# Antibody Fv mutations against a Halomonas peptidase C-terminal archaeal/bacterial domain-containing protein

Target sequence: MRPLSGVLAVTLLLALSGCASPYDPRDRAIELSPGQPHQGLLGPGTDIYVFTLDKPSDVVLESRVAIASSMTVTPNAVLYDAEGNVVRRDWRSGDWENFRIATTLPAGTWYLHVYDDQACFSMMDDDCMEGDRNYEILFEVTELPH

Starting heavy and light chains, each numbered sequentially: VH: QVQLVQSGAEVKKPGESVKVSCKASGYTFTSGRTHWVRQAPGQGLEWMGWINPFSGRTQYNEKFKGRVTITADKSTSTAYMELSSLRSEDTAVYYCARLEKDIFYWGQGTTVTVSS VL: DIQMTQSPSSLSASVGDRVTITCKASQNIIDDLAWYQQKPGKAPKLLISSASDLESGVPSRFSGSGSGTDFTLTISSLQPEDFATYFCQQYDFPVLTFGQGTKVEIK

Backbone model:
Amino acid sequence: MRPLSGVLAVTLLLALSGCASPYDPRDRAIELSPGQPHQGLLGPGTDIYVFTLDKPSDVVLESRVAIASSMTVTPNAVLYDAEGNVVRRDWRSGDWENFRIATTLPAGTWYLHVYDDQACFSMMDDDCMEGDRNYEILFEVTELPH
Amino acid sequence: QVQLVQSGAEVKKPGESVKVSCKASGYTFTSGRTHWVRQAPGQGLEWMGWINPFSGRTQYNEKFKGRVTITADKSTSTAYMELSSLRSEDTAVYYCARLEKDIFYWGQGTTVTVSS
Amino acid sequence: DIQMTQSPSSLSASVGDRVTITCKASQNIIDDLAWYQQKPGKAPKLLISSASDLESGVPSRFSGSGSGTDFTLTISSLQPEDFATYFCQQYDFPVLTFGQGTKVEIK
């Protein structure tokens, strides 16, 4: 498919198939549900999570790693708004330097990026793939009065 | 009461190595990182690296990578920083530090003098 | 790495003066900024954490403000014991960086 005819066909195919650009990491985001701990496996690169707030809310996002697993991973977090601006980072505020982000957010869509202390962007990075890489995300929401 | 007590002053010659100790008390040594920071005379503070004492994982300032080794002994709650191939510009006060929440707790500092 | 730039590098002031020191981060650090006082031969003493949170036992003439990239330490009425060097430090990342320091000298 040539670029000129590809532009029209690509636009139509994306609309009909619901496919997003392969380079939009938000399309691969895993939705977090308040009060439901999420079990993750911290892989190479960054794990991406999404949640939506209908109202201004107090939010708590924290990781939990079993003490034995602390030998392998130390989850770090970056919280982004829908425009991709950094709202918060944390590498240390939870127990045993798990992340813990406790903040007030307006209504909207929010993204949480989780990664290990050293950036891992490849399955070929042996340090990222060593040992037990399980972790848990705890997510709590308290809506604020109108 | 977080407390960090460092080893005494050292005088070294160029090309030698120095190993500074930092004994922690008043907290769970393995629950968080120990940082090392230095300050040359009349200069600002310069971060050297950290160790997670539970895992042994480290991260170093690239300026010192290859010359610095940070280690920890869980049984004595003691962190160590070794700087090799010393030069006169390595003359500084060396500090260990622990971040607890948003508060850094500092050791008293260890003066290392490198002179021919 | 996040660069921290302090201004001024030094200043002279009289007892009772209002002193303002600024610190600029090369990227957004939200409010993960500390201010320290250091006297010759001593370890740094924490004054302010989280950009504006005064450490226990620190006189109320010290205050901090700012968020994002621009931060300010203010001494509302300089005292003789405030003669020292002041540093900002970011801890938004575990790779820590410090401002170069501001030496406050009394006239």

Every structure and binding outcome here comes from computation rather than experiment.

## Trial 1: heavy Asp102→Trp, light Asn28→Tyr, light Ile30→Trp

Heavy Asp102 forms a salt bridge with target Arg92, light Asn28 makes a backbone hydrogen bond to target Arg89, and light Ile30 rests against target Val86, Val87 and Arg88. Together, the mutations sharply weaken predicted binding, and the starting design remains the current lead. No reliable pose emerges. Crowding or the lost charge pair could be responsible.

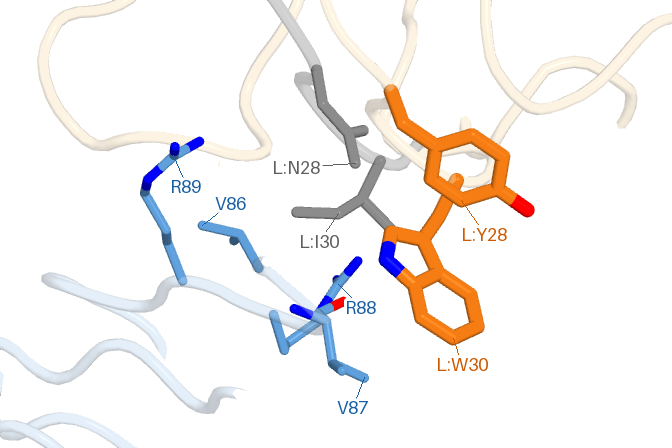
Light Ile30→Trp and Asn28→Tyr overlaid on the earlier pose near target Val86 to Arg89, with old side chains gray, new ones orange and target residues blue. These views use one predicted model apiece and draw its polar contacts as dashes; the text follows the consensus of the predictions, so the two can differ.

## Trial 2: light Asp31→Ser

Light Asp31 pairs with target Arg88. Predicted binding strength for the variant is about level with the current lead, which stays. Serine makes no lasting contact, and light Asp32 also loses its bridge to that arginine. These pairs may be dispensable, or offset by a new backbone hydrogen bond from heavy Thr58 to target Gln118.

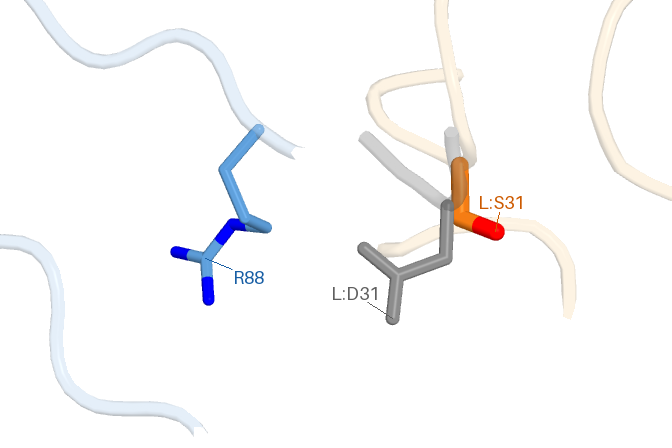
Light Asp31→Ser beside target Arg88.

## Trial 3: heavy His35→Phe, heavy Arg57→Asn, light Asn28→Asp

Heavy His35 grazes target Trp91, heavy Arg57 bonds to the target's Thr72 backbone and Asp116, and light Asn28 bonds to target Arg89. With these mutations introduced, computed affinity holds roughly steady, and none is kept. Heavy Phe35 packs against target Trp91, heavy Asn57 shifts to target Asp117 and Gln118, and light Asp28 retains the backbone bond. Gains and losses may cancel.

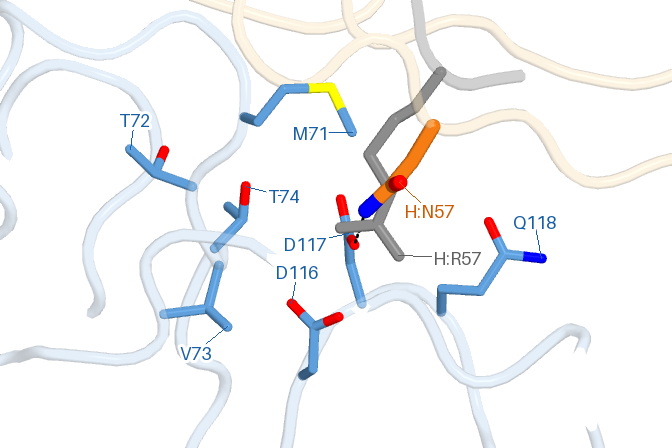
Heavy Arg57→Asn among target Met71 to Thr74 and Asp116 to Gln118.

## Trial 4: heavy Asn52→Ile

Heavy Asn52, in CDR-H2, only brushes target Thr74. Incorporating isoleucine is predicted to boost affinity, and this variant becomes the current lead. Ile52 packs against target Thr74 and Glu97, while heavy Arg57 gains hydrogen bonds to target Thr74 and Gln118. The branched hydrocarbon probably fits the nonpolar parts of its neighbors better than an amide does.

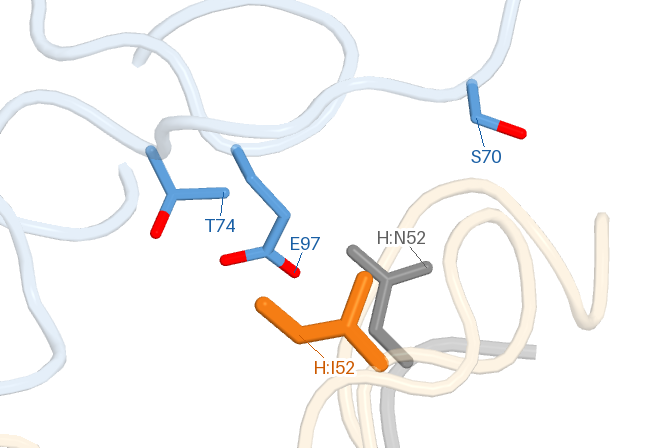
Heavy Asn52→Ile near target Ser70, Thr74 and Glu97.

## Trial 5: heavy Arg33→Lys, light Phe93→Leu, light Pro94→Tyr

Heavy Arg33 lies against target Trp91 and forms salt bridges with target Glu97 and Asp117. Light Phe93 contacts target Arg89, and light Pro94 contacts target Trp91. The computed verdict is strongly destabilizing for binding, so the set is dropped. The complex has no dependable pose. Disturbed packing around the target tryptophan is plausible, but no mutation can be singled out.

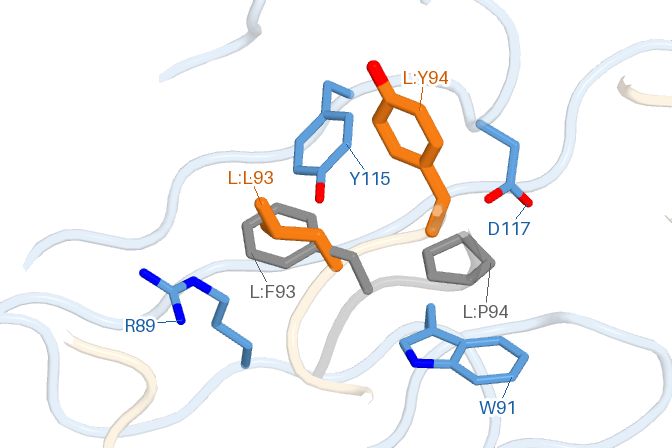
Light Pro94→Tyr and Phe93→Leu overlaid on the earlier pose near target Arg89, Trp91, Tyr115 and Asp117.

## Trial 6: light Pro94→Phe

Light Pro94, in CDR-L3, sits against target Trp91. Phenylalanine here greatly weakens predicted binding and is discarded. The model cannot place the binder with confidence. Proline is compact and constrains the backbone, so a large ring may crowd the site or reshape the loop, as tyrosine may have done in trial 5.

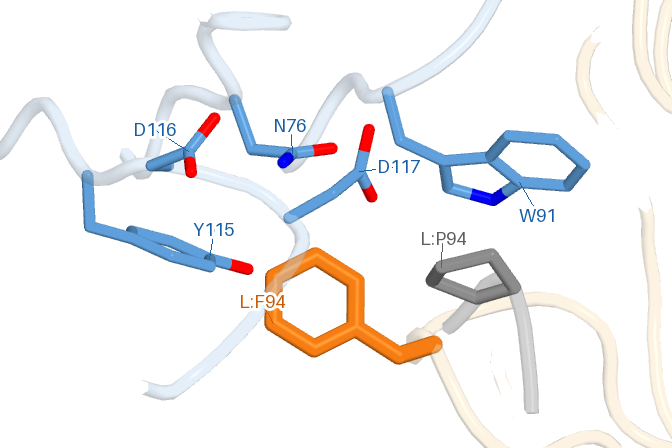
Light Pro94→Phe overlaid on the earlier pose near target Asn76, Trp91 and Tyr115 to Asp117.

## Trial 7: heavy Arg33→Ile

Heavy Arg33, in CDR-H1, links target Glu97 and Asp117 while touching target Trp91. Modelled binding strength for the variant is far lower than for the current lead, which stands. No convincing pose remains. Isoleucine lacks arginine's reach and charge, probably leaving both target carboxylates without their partner.

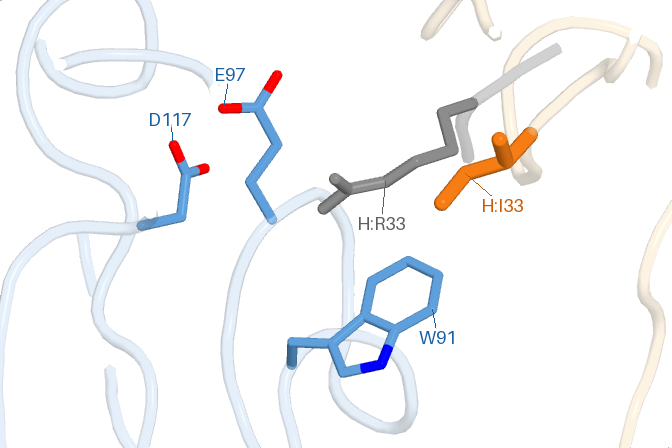
Heavy Arg33→Ile beside target Trp91, Glu97 and Asp117.

## Trial 8: heavy Leu99→Arg

Heavy Leu99, in CDR-H3, packs against target Trp91 and Arg92. With arginine introduced, predicted affinity falls steeply, and leucine stays. The pose is too uncertain to read contacts from, but a long, positive side chain could crowd the site and repel the target arginine.

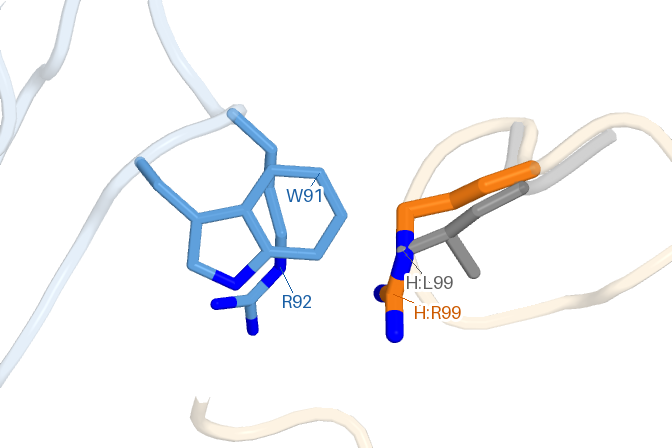
Heavy Leu99→Arg beside target Trp91 and Arg92.

## Trial 9: heavy Ile52→Gln

Heavy Ile52 touches target Thr74 and Glu97. Incorporating glutamine is expected to reduce affinity, so isoleucine is retained. Gln52 hydrogen-bonds to target Glu97 but leaves target Thr74. Heavy Trp50 also loses its packing against target Asp117, and heavy Arg57 its bond to target Gln118. Both amides trail isoleucine, suggesting that nonpolar fit matters more here than a hydrogen bond.

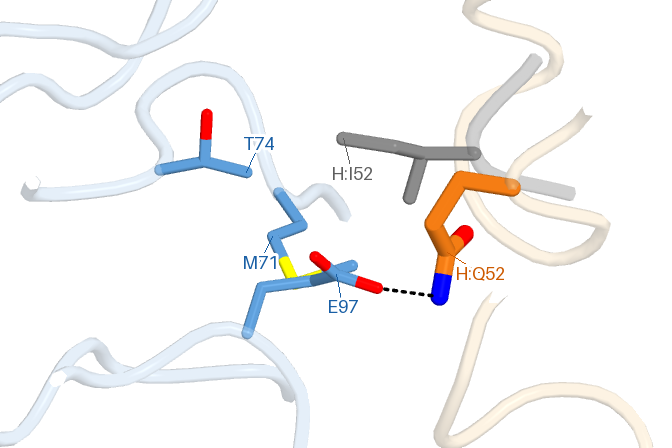
Heavy Ile52→Gln near target Met71, Thr74 and Glu97.

## Trial 10: light Ile30→Met

In the current lead, light Ile30 in CDR-L1 contacts target Val86, Arg88 and Arg89. The change is computed to be roughly neutral for binding and is not adopted. Methionine keeps only the valine contact, so packing against the arginines may contribute little.

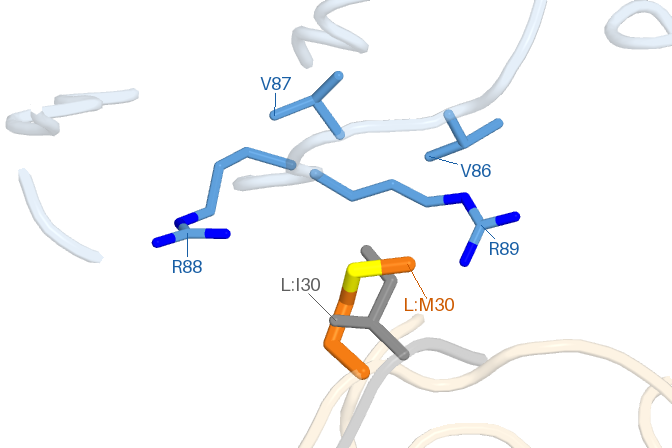
Light Ile30→Met beside target Val86 to Arg89.

## Trial 11: heavy Ser31→Gln, heavy Leu99→Gln, light Ile30→Phe

Heavy Ser31 touches target Trp96, heavy Leu99 touches target Trp91 and Arg92, and light Ile30 touches target Val86, Arg88 and Arg89. The combination strengthens predicted binding and becomes the current lead.

Heavy Gln31 keeps the tryptophan contact and adds a hydrogen bond to target Asp95. Heavy Gln99, uncharged unlike the earlier arginine, stays against target Trp91. Light Phe30 spans target Val86 through Arg89, where a flat ring could suit the valines and arginine stems. Their individual contributions cannot be separated.

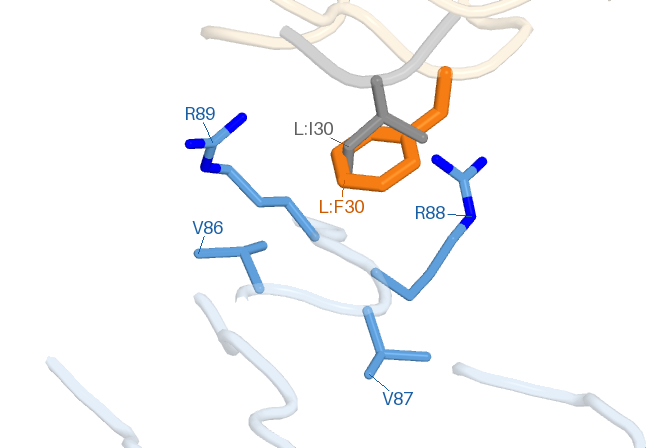
Light Ile30→Phe beside target Val86 to Arg89.

## Trial 12: heavy Glu100→Tyr

Heavy Glu100, in CDR-H3, has no persistent contact with the target. Predicted binding strength with tyrosine is higher than for the current lead, and the mutation is carried forward. Tyr100 packs against target Trp96 and hydrogen-bonds to its backbone. Target Asp95 trades its bond with heavy Gln31 for a salt bridge with heavy Lys101. Both aromatic packing and the removal of negative charge near an acidic loop probably help.

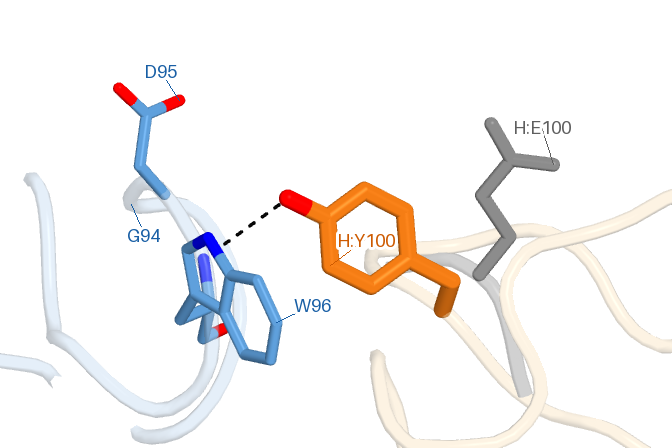
Heavy Glu100→Tyr beside target Gly94, Asp95 and Trp96.

## Trial 13: heavy Tyr100→Asp

Heavy Tyr100 engages both the side chain and the backbone of target Trp96. With aspartate introduced, modelled affinity falls, and tyrosine stays. Asp100 finds no stable partner, and heavy Lys101 loses its bridge to target Asp95. As with glutamate, an acid seems poorly matched to this loop.

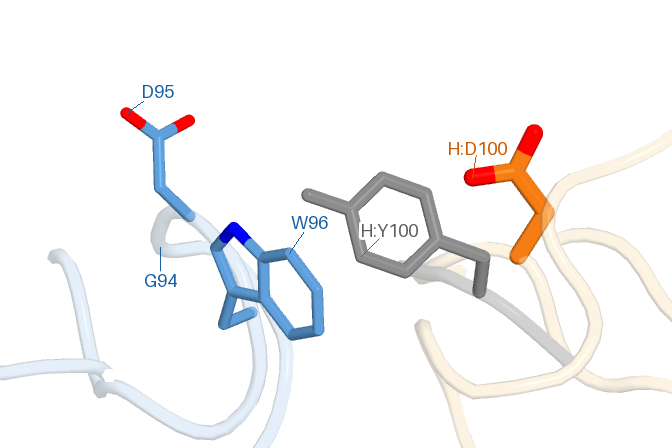
Heavy Tyr100→Asp beside target Gly94, Asp95 and Trp96.

## Trial 14: light Phe93→Met

Light Phe93, in CDR-L3, lies against target Arg89. Incorporating methionine is predicted to make little difference to affinity, so the current lead is unchanged. Met93 only skims target Arg89, Trp91 and Tyr115, suggesting that the ring's contact is not essential.

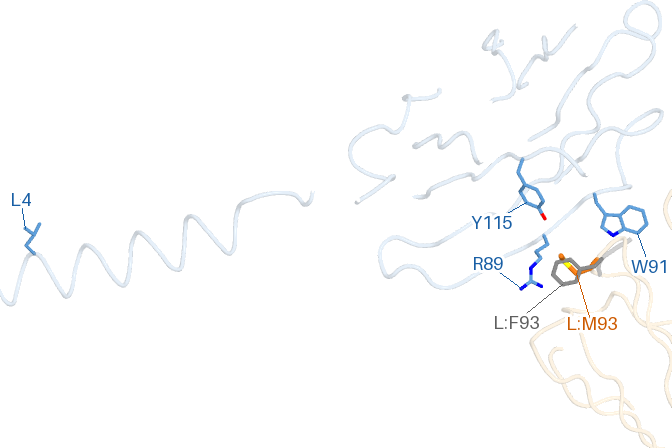
Light Phe93→Met near target Leu4, Arg89, Trp91 and Tyr115.

## Trial 15: light Phe93→Ile

The same light Phe93, resting on target Arg89, now becomes a branched residue. The computed verdict is about neutral, and phenylalanine is kept. Ile93 grazes target Arg89 and Trp91, while light Asp31 and Asp32 lose their bridges to target Arg88. As in trial 2, those pairs appear to matter little.

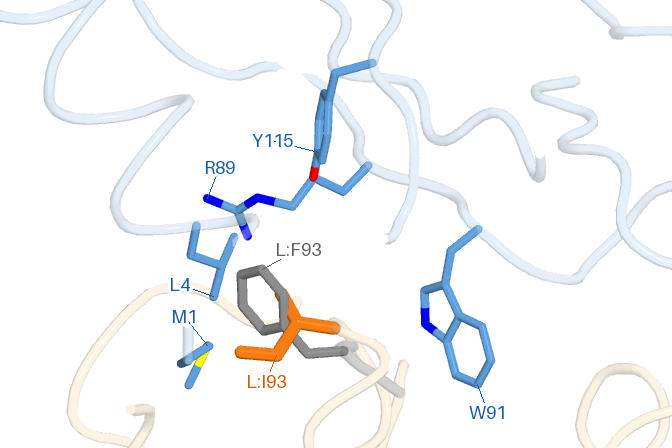
Light Phe93→Ile near target Met1, Leu4, Arg89, Trp91 and Tyr115.

## Trial 16: heavy Thr30→Ser, heavy Arg57→Lys, light Tyr91→Glu

Heavy Thr30 brushes target Trp96, and heavy Arg57 engages target Thr74, Asp116 and Gln118. Light Tyr91 packs against target Arg92 and makes a backbone bond to target Trp91. The mutations leave predicted binding much as it is and are not kept.

Heavy Ser30 and Lys57 preserve the old contacts, with the lysine adding a bond to the target's Thr72 backbone. Light Glu91 gains a salt bridge to target Arg92 as heavy Asp102 loses its own, which may amount to an even exchange.

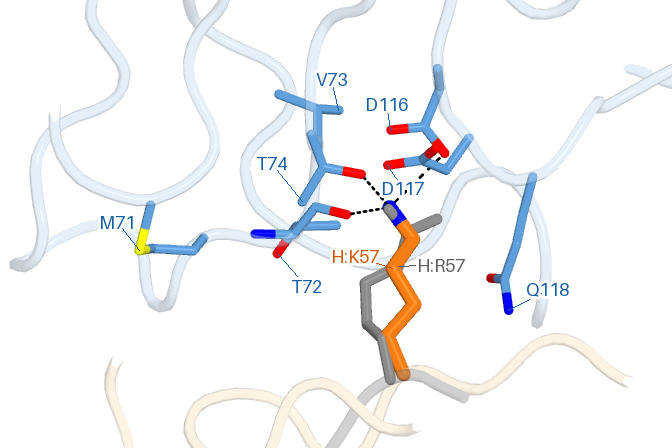
Heavy Arg57→Lys among target Met71 to Thr74 and Asp116 to Gln118.

## The final design

The best design comes from trial 12 and carries heavy Ser31→Gln, Asn52→Ile, Leu99→Gln and Glu100→Tyr, plus light Ile30→Phe. It is predicted to bind far better than the starting design, with a confidently modelled interface.

Final sequences: VH: QVQLVQSGAEVKKPGESVKVSCKASGYTFTQGRTHWVRQAPGQGLEWMGWIIPFSGRTQYNEKFKGRVTITADKSTSTAYMELSSLRSEDTAVYYCARQYKDIFYWGQGTTVTVSS VL: DIQMTQSPSSLSASVGDRVTITCKASQNIFDDLAWYQQKPGKAPKLLISSASDLESGVPSRFSGSGSGTDFTLTISSLQPEDFATYFCQQYDFPVLTFGQGTKVEIK

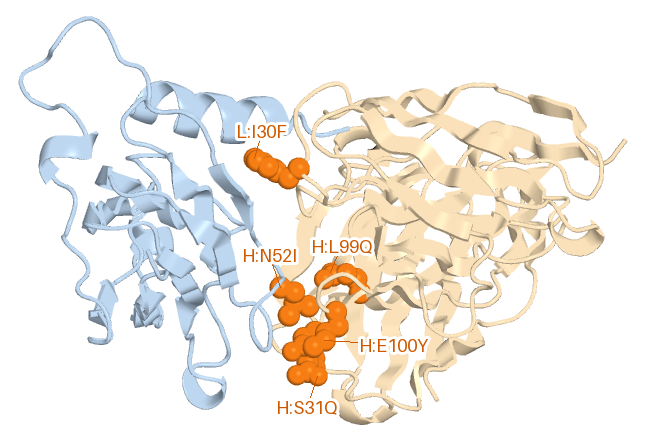
The final complex, with the target pale blue, the binder pale orange and the mutated side chains as orange spheres.

## What the target wants from a binder

The predictions favor close packing around the target's tryptophans. At target Trp91, they favor compact light Pro94, an uncharged residue at heavy 99, and heavy Arg33, which also pairs with target Glu97 and Asp117. At target Trp96, they favor tyrosine at heavy 100, with heavy Gln31 and Phe54 alongside and heavy Lys101 reaching target Asp95. Heavy 52 does best with a branched hydrophobe against target Glu97.

The target's Arg88, Arg89 and Arg92 meet acidic binder residues, though the Arg88 bridges look expendable. Light 30 and 93 tolerate other hydrophobic side chains of moderate size, and heavy 57 accepts lysine or asparagine within the combinations tried.

The predictions argue against large rings at light 94, losing the arginine at heavy 33, arginine at heavy 99, acids at heavy 100, amides at heavy 52, and the combined aromatic substitutions at heavy 102 and light 28 and 30.